The target was a DUF4333 domain-containing protein from an unclassified Mycolicibacterium, or possibly one domain of it. Its site combined a largely hydrophobic patch of helix and strands with loops bearing several acidic residues.

Target sequence: MAGCTVSVGGRVGAPAEIAPDVPHVPRAGLEKSIKEDLSAKAGVELKSVTCDGLLKGTVGATQRCVATGADGVSYGITVRTKSVTGTHVKFDITVDDEPIK

The starting binder was an antibody Fv: VH: EVQLVESGGGLVQPGGSLRLSCAASGFTFSLFKMHWVRQSPGKGLEWVARINVGNGIIRYADSVKGRFTISADTSKNTAYLQMNSLRAEDTAIYYCSRNILFLPPALDYWGQGTLVTVSS VL: DIQMTQSPILLSASVGDRVTITCRASQDISNFLAWYQQRTNGSPRLLIYSASYLQSGVPSRFSGSRSGTDFTLTISSLQPEDEADYYCQQGYDYPYTFGAGTKVEIK

Predicted structure:
Amino acid sequence: MAGCTVSVGGRVGAPAEIAPDVPHVPRAGLEKSIKEDLSAKAGVELKSVTCDGLLKGTVGATQRCVATGADGVSYGITVRTKSVTGTHVKFDITVDDEPIK
Amino acid sequence: EVQLVESGGGLVQPGGSLRLSCAASGFTFSLFKMHWVRQSPGKGLEWVARINVGNGIIRYADSVKGRFTISADTSKNTAYLQMNSLRAEDTAIYYCSRNILFLPPALDYWGQGTLVTVSS
Amino acid sequence: DIQMTQSPILLSASVGDRVTITCRASQDISNFLAWYQQRTNGSPRLLIYSASYLQSGVPSRFSGSRSGTDFTLTISSLQPEDEADYYCQQGYDYPYTFGAGTKVEIK
């Protein structure tokens, strides 16, 4: 299990009509953070990381993503919010056991 | 620097048991799969078992299923192979190895191996 | 089980020669093919993953290619330190399986 930390601006993606700022990790920032962290830990450069959406700043919230290597092989990834401090969201990354065939 | 060091091999009689250890260092252990592969003159290289250290999912070769147990202890960065009901055909050099992350299963680092001899 | 048929069993060549080793899978395995080198008294060392991608630290004279279920390891200019056994391995489906190996000797 690898931990990542991303700081977020105060609002969820598109403007909301309700509630004060709810922290989240925007899709693009999430994709970038995962790509950089996993590439470094794997010792190979990932070609891309594509997430289905943002990651909510609620402990236990999850998001599904796909990581693809330079060789075109892809793995599914689950990202889970570990902790939230103000606008600071920490999350863990779990890589699926088998590649997408 | 990635290092894998096997230990626990030796001479054992048929029906006996041994526990192999694979001490890992230089990488984030919980992000990788760890494998045991054995090599013998008769069968060459033969995959034995693997564990996804992060989620605990395990696979075995049919030839060892029910007799061997793979495990991992993240607090010690160590993978294990408990070998029970050993047979002469289990005689081999046993390697632990690491599954390269985000790529087809390929074993990017291997230990030095530990010899298991099963004979009367 | 997916069988990996490796040829030749023994290859004798001179320093500087271009060397080719082949491996055929008994079914489609996509690019889930790795090549390993094992020197006398050594452990296997990964050379090529995903059929054609060079592992970090491996000399660029090593390359891999795929045509359907046929896979090739090429050493463009054989060096004395390349004397070793070479193995292919499929990682497409369990159990993962290896070729029987090719011994490369320097003559």

Numbering ran sequentially along each chain, not by an antibody scheme. Every structure here was predicted and every binding outcome inferred from those predictions; nothing was measured. Each variant was built on, and compared with, the best design so far, the incumbent.

## Variant 1

We began in CDR-H3 with VH F102Y and L103D. Phe102 had nestled among target Leu38, Ala42, Leu46, Ala67, Tyr75 and Val95, while Leu103 touched target Asp71 and bonded through its backbone to Tyr75. The likely effect was much weaker predicted binding. No reliable pose emerged. Burying a hydroxyl or placing a carboxylate beside Asp71 could each have been responsible.

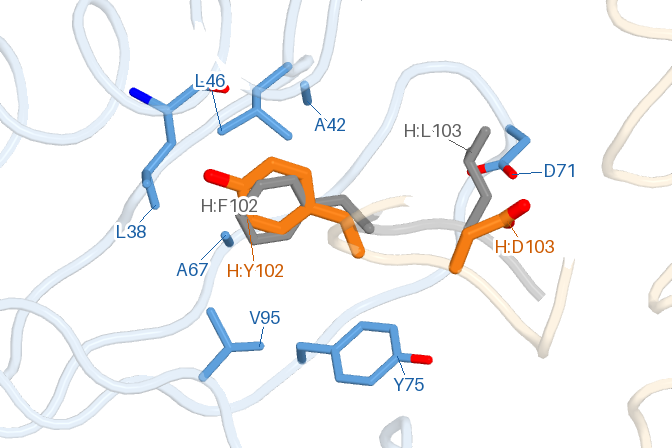
VH F102Y and L103D near target Leu46, Asp71 and Tyr75, with old side chains gray, new ones orange and target residues blue. Throughout, dashed lines are the polar contacts of just the one model drawn; the discussion ignores those that don't recur across predictions.

## Variant 2

Next came VH S30D and VL Y92R. The serine had hydrogen-bonded to the backbone of target Met1, and the tyrosine had held target Lys101. Per the model, the pair probably left affinity about the same. Neither replacement kept a steady contact, suggesting that these links to the target's ends mattered little here.

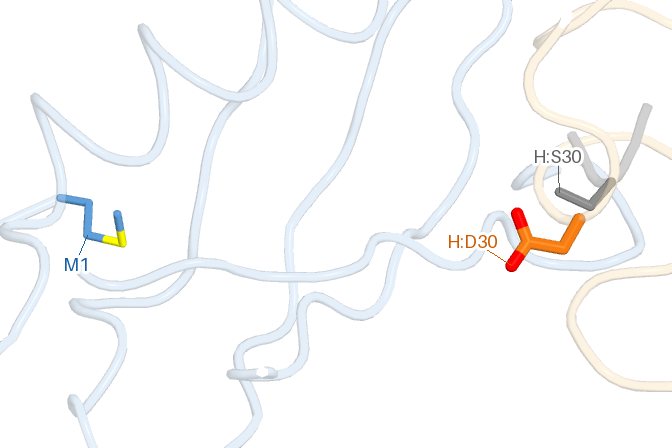
VH S30D beside target Met1.

## Variant 3

VH P104I replaced a proline resting against target Val73. The prediction: probable improvement, and a new incumbent. Ile104 made a backbone hydrogen bond to target Asp71, and VH Leu103 reached target Gly69. Proline has no amide hydrogen to donate, so the benefit plausibly came from the backbone.

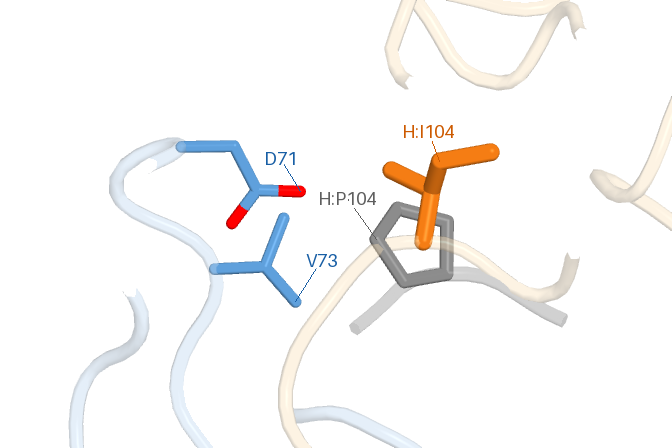
VH P104I with target Asp71 and Val73.

## Variant 4

VH I104S and P105E changed that Asp71 partner and a proline with no steady contact. The expected effect was neither stronger nor weaker binding. Ser104 kept the backbone bond and Glu105 bonded to target Tyr75, but VH Arg50 lost a salt bridge to target Glu98, perhaps cancelling any gain.

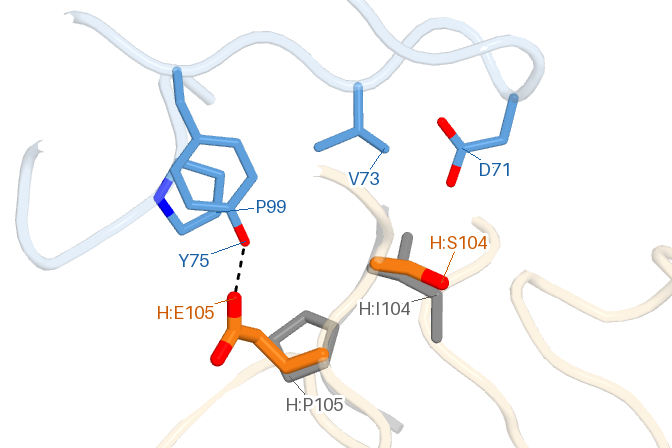
VH I104S and P105E with target Asp71, Val73, Tyr75 and Pro99.

## Variant 5

VL Y49F and Y92T replaced a framework tyrosine without steady contact and a tyrosine whose backbone bonded to target Lys101. Per the model, they probably lowered affinity sharply. Thr92 only grazed Lys101, and CDR-H3 lost its Gly69 contact and the bond from Ile104 to target Asp71. Either tyrosine may have helped position that loop, although arginine had been tolerated at 92.

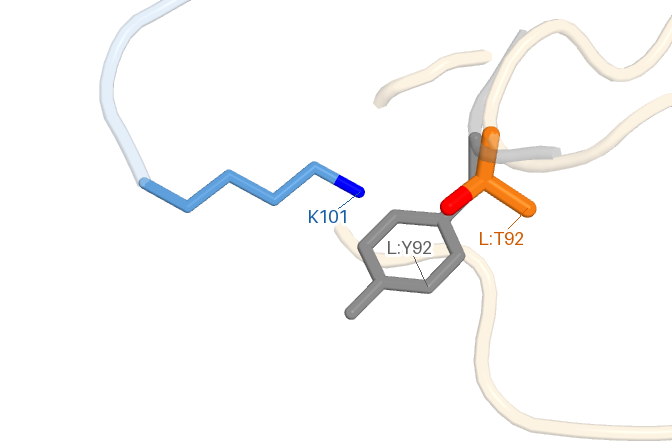
VL Y92T beside target Lys101.

## Variant 6

VH L103F and I104R altered a leucine contacting target Gly69, Asp71 and Tyr75, and the isoleucine bonded to Asp71. The computed verdict: a probable wash. Phe103 reached target Val44 and Ala70, and Arg104 formed a salt bridge with Asp71 in place of the backbone bond, apparently an even trade.

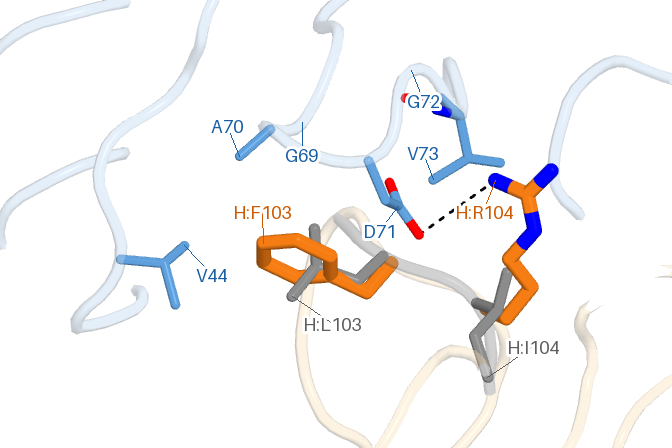
VH L103F and I104R with target Val44, Ala70, Asp71 and Val73.

## Variant 7

VH R50M and F102S replaced an arginine paired with target Asp97 and Glu98, and the ring in the hydrophobic patch. The likely effect was far weaker modelled binding. The antibody could not be placed with confidence. Losing the charge, the ring or both could explain that.

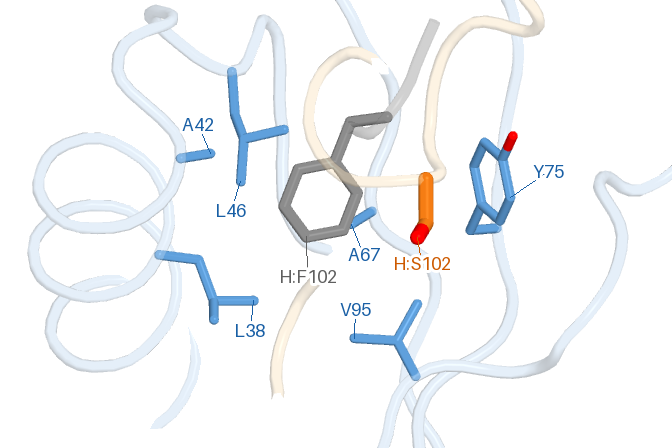
VH F102S, overlaid on the incumbent's pose, among target Leu38, Leu46, Tyr75 and Val95.

## Variant 8

VH I104T came with VL Y94F. Ile104 had bonded to target Asp71, while Tyr94 only brushed target Glu98. Per the model, the pair probably boosted affinity, and both edits were carried forward. Thr104 kept the bond, Phe94 lay against Glu98, and CDR-H1 gained contacts with target Met1 and Ala2. Closer packing may have outweighed the lost bridge between VH Arg50 and Glu98, though this variant could not separate the edits.

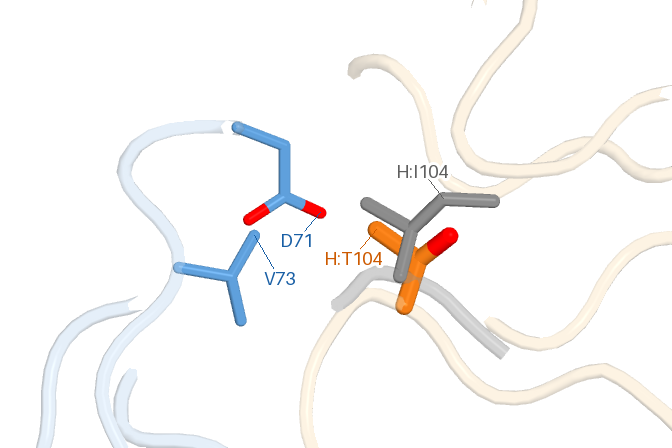
VH I104T with target Asp71 and Val73.

## Variant 9

Then came VH K33R and T104S. Lys33 had bonded to the backbones of target Asp96 and Asp97, and Thr104 to target Asp71. The prediction: probable impairment. Those bonds survived, but Arg33 lacked the lysine's packing against Asp97, and VH Arg50 lost its bond to that residue's backbone. The bulkier guanidinium may have fitted this loop less well.

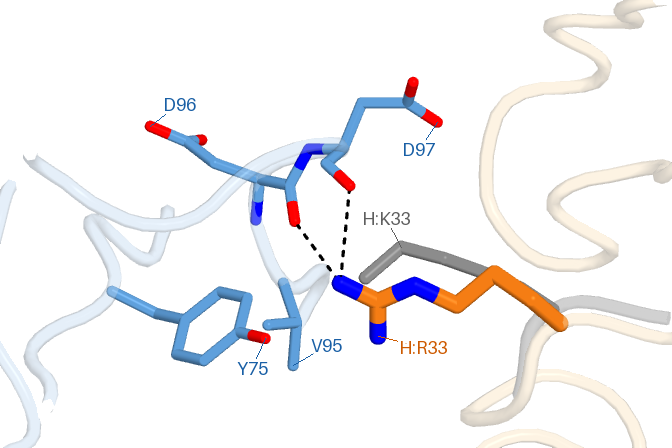
VH K33R with target Val95, Asp96 and Asp97.

## Variant 10

VH L31F was also tried with VH T104S. Leu31 had touched target Ala2, Leu38 and Lys41, while Thr104 held Asp71. The expected effect was weaker binding. Phe31 retained only Lys41, its neighbours let go of the target's N-terminus, and Ser104 lost the Asp71 bond. Perhaps the ring displaced CDR-H1.

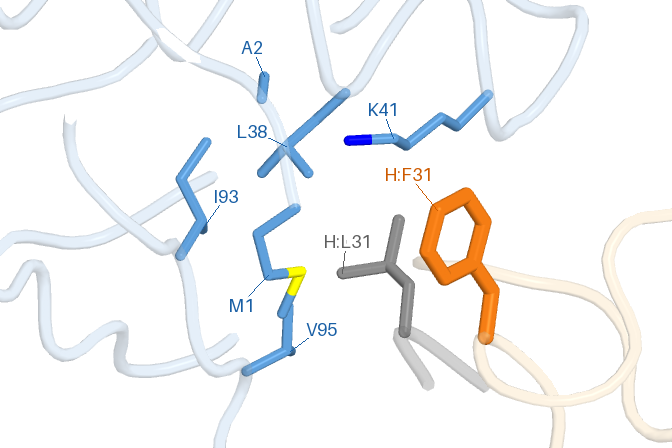
VH L31F with target Met1, Ala2, Leu38 and Lys41.

## Variant 11

VL F94Y, alone, restored the hydroxyl to the ring lying against target Glu98. Per the model, it probably lowered affinity. Tyr94 and VH Arg50 both engaged Glu98, but VH Lys33 and Arg50 lost contacts at target Asp96 and Asp97. This isolated a preference for phenylalanine, possibly because the hydroxyl shifted the acidic loop.

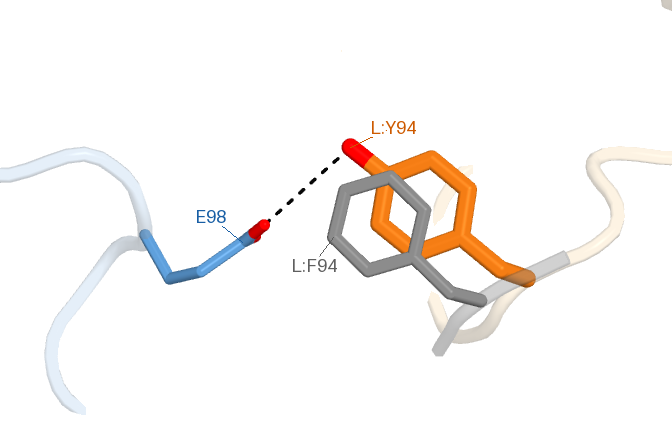
VL F94Y beside target Glu98.

## Variant 12

VH N55Q and L101F enlarged residues touching target Thr94 and Ala42, respectively. The computed verdict: probable improvement, so both joined the incumbent. Gln55 bonded to the backbone of target Val95, and Phe101 spread across target Leu38, Lys41 and Ala42, although contacts with the target's N-terminus were lost. Longer reach, fuller coverage of the helix or both may have helped.

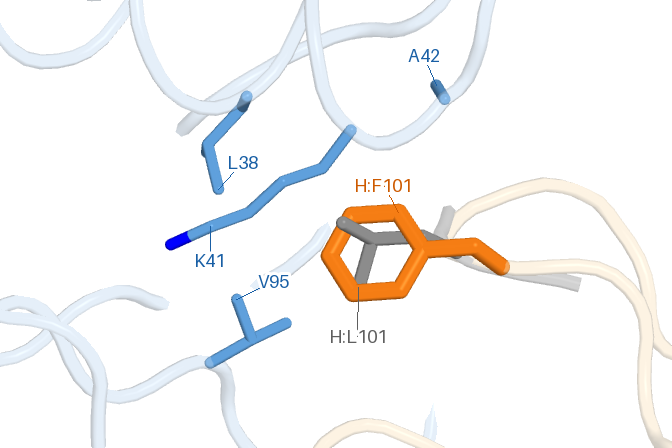
VH L101F with target Leu38, Lys41, Ala42 and Val95.

## Variant 13

VL D93T replaced an aspartate salt-bridged to target Lys101. The likely effect was essentially unchanged predicted binding. Thr93 scarcely reached the lysine. A bridge to a terminal residue was plausibly worth little, since water competes for exposed charges.

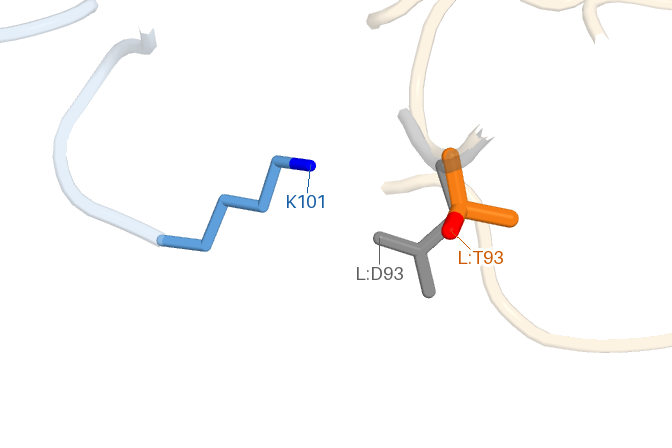
VL D93T beside target Lys101.

## Variant 14

VL F32L and Y49W changed a ring covering target Val73, Pro99 and Lys101, and another skimming target Val44. Per the model, they probably reduced affinity. Trp49 settled against Val44, but Leu32 kept only Val73, and VH Thr104 lost target Asp71 and Val73. Either change in size could have unsettled CDR-H3.

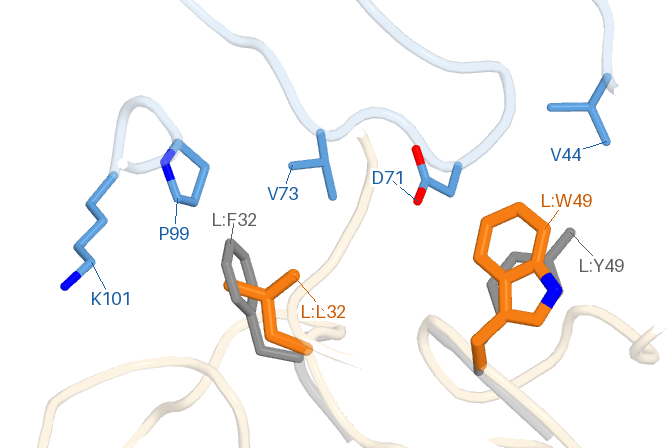
VL F32L and Y49W with target Val44, Val73, Pro99 and Lys101.

## Variant 15

VH T104S now came alone, where threonine had bonded to target Asp71 and touched Val73. The prediction: a probable wash. Serine kept the backbone bond, so the methyl group seemed dispensable. That pointed to K33R and L31F as the liabilities in variants 9 and 10, albeit on a different incumbent.

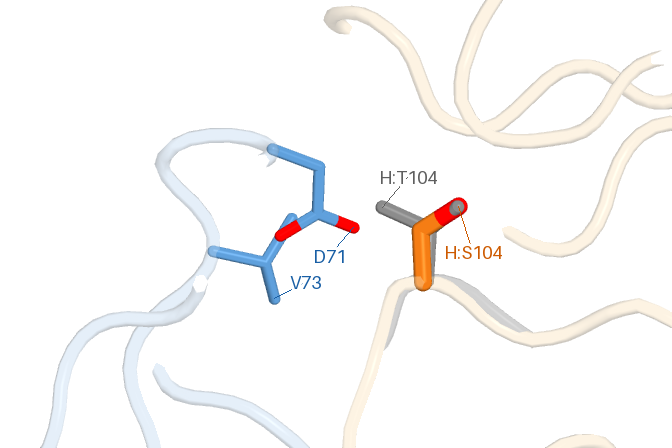
VH T104S with target Asp71 and Val73.

## Variant 16

VH F102H and P105V replaced the ring among target Leu46, Ala67, Gly69, Tyr75 and Val95, and a proline grazing target Pro99. The expected effect was weaker binding. His102 merely brushed Tyr75, Val105 found no steady partner, and VH Thr104 lost its contacts. Histidine was perhaps too polar for the patch, though removing the proline could also have reshaped the loop.

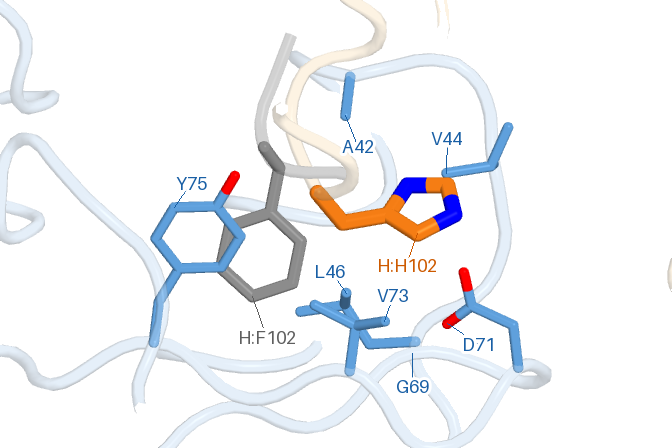
VH F102H with target Leu46, Gly69 and Tyr75.

## The design and the target's preferences

The best design was variant 12, carrying VH N55Q, L101F and P104T with VL Y94F. It had a confidently modelled interface and was predicted to bind far better than the start.

Final sequence: VH: EVQLVESGGGLVQPGGSLRLSCAASGFTFSLFKMHWVRQSPGKGLEWVARINVGQGIIRYADSVKGRFTISADTSKNTAYLQMNSLRAEDTAIYYCSRNIFFLTPALDYWGQGTLVTVSS VL: DIQMTQSPILLSASVGDRVTITCRASQDISNFLAWYQQRTNGSPRLLIYSASYLQSGVPSRFSGSRSGTDFTLTISSLQPEDEADYYCQQGYDFPYTFGAGTKVEIK

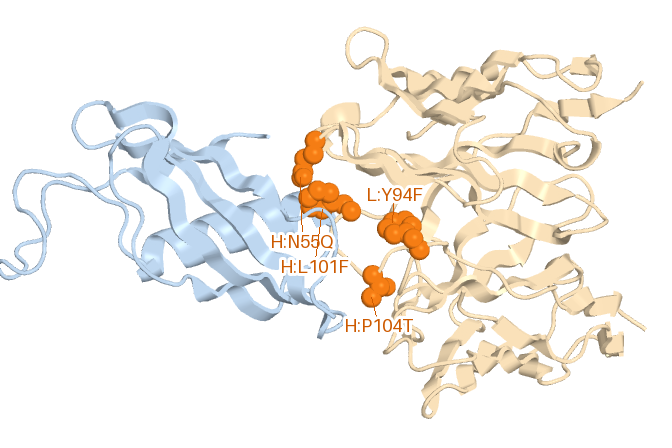
The final complex, with the target pale blue, the binder pale orange and side chains that differ from the start as orange spheres.

So what did this target want? The predictions favored a hydrophobic CDR-H3 tip, with VH Phe102 in the central patch, leucine or phenylalanine at 103, and Phe101 along the helix, the last tested only together with VH Gln55. At VH 104, a backbone able to donate a hydrogen bond to target Asp71 seemed to matter more than the side chain.

Around that core, they favored VH Lys33, Arg50 and Asn52 gathered on target Asp97, leucine at VH 31, and an aromatic ring at VL 32. Phenylalanine beat tyrosine at VL 94, although it made no steady contact in the final complex.

They disfavored variants with polar residues at VH 102, extra bulk at VH 31 or 33, or a replacement for VL Tyr49, though all of these came from paired edits. Peripheral salt bridges appeared to count for little, and the predictions favored keeping CDR-H3 seated and target Asp97 held.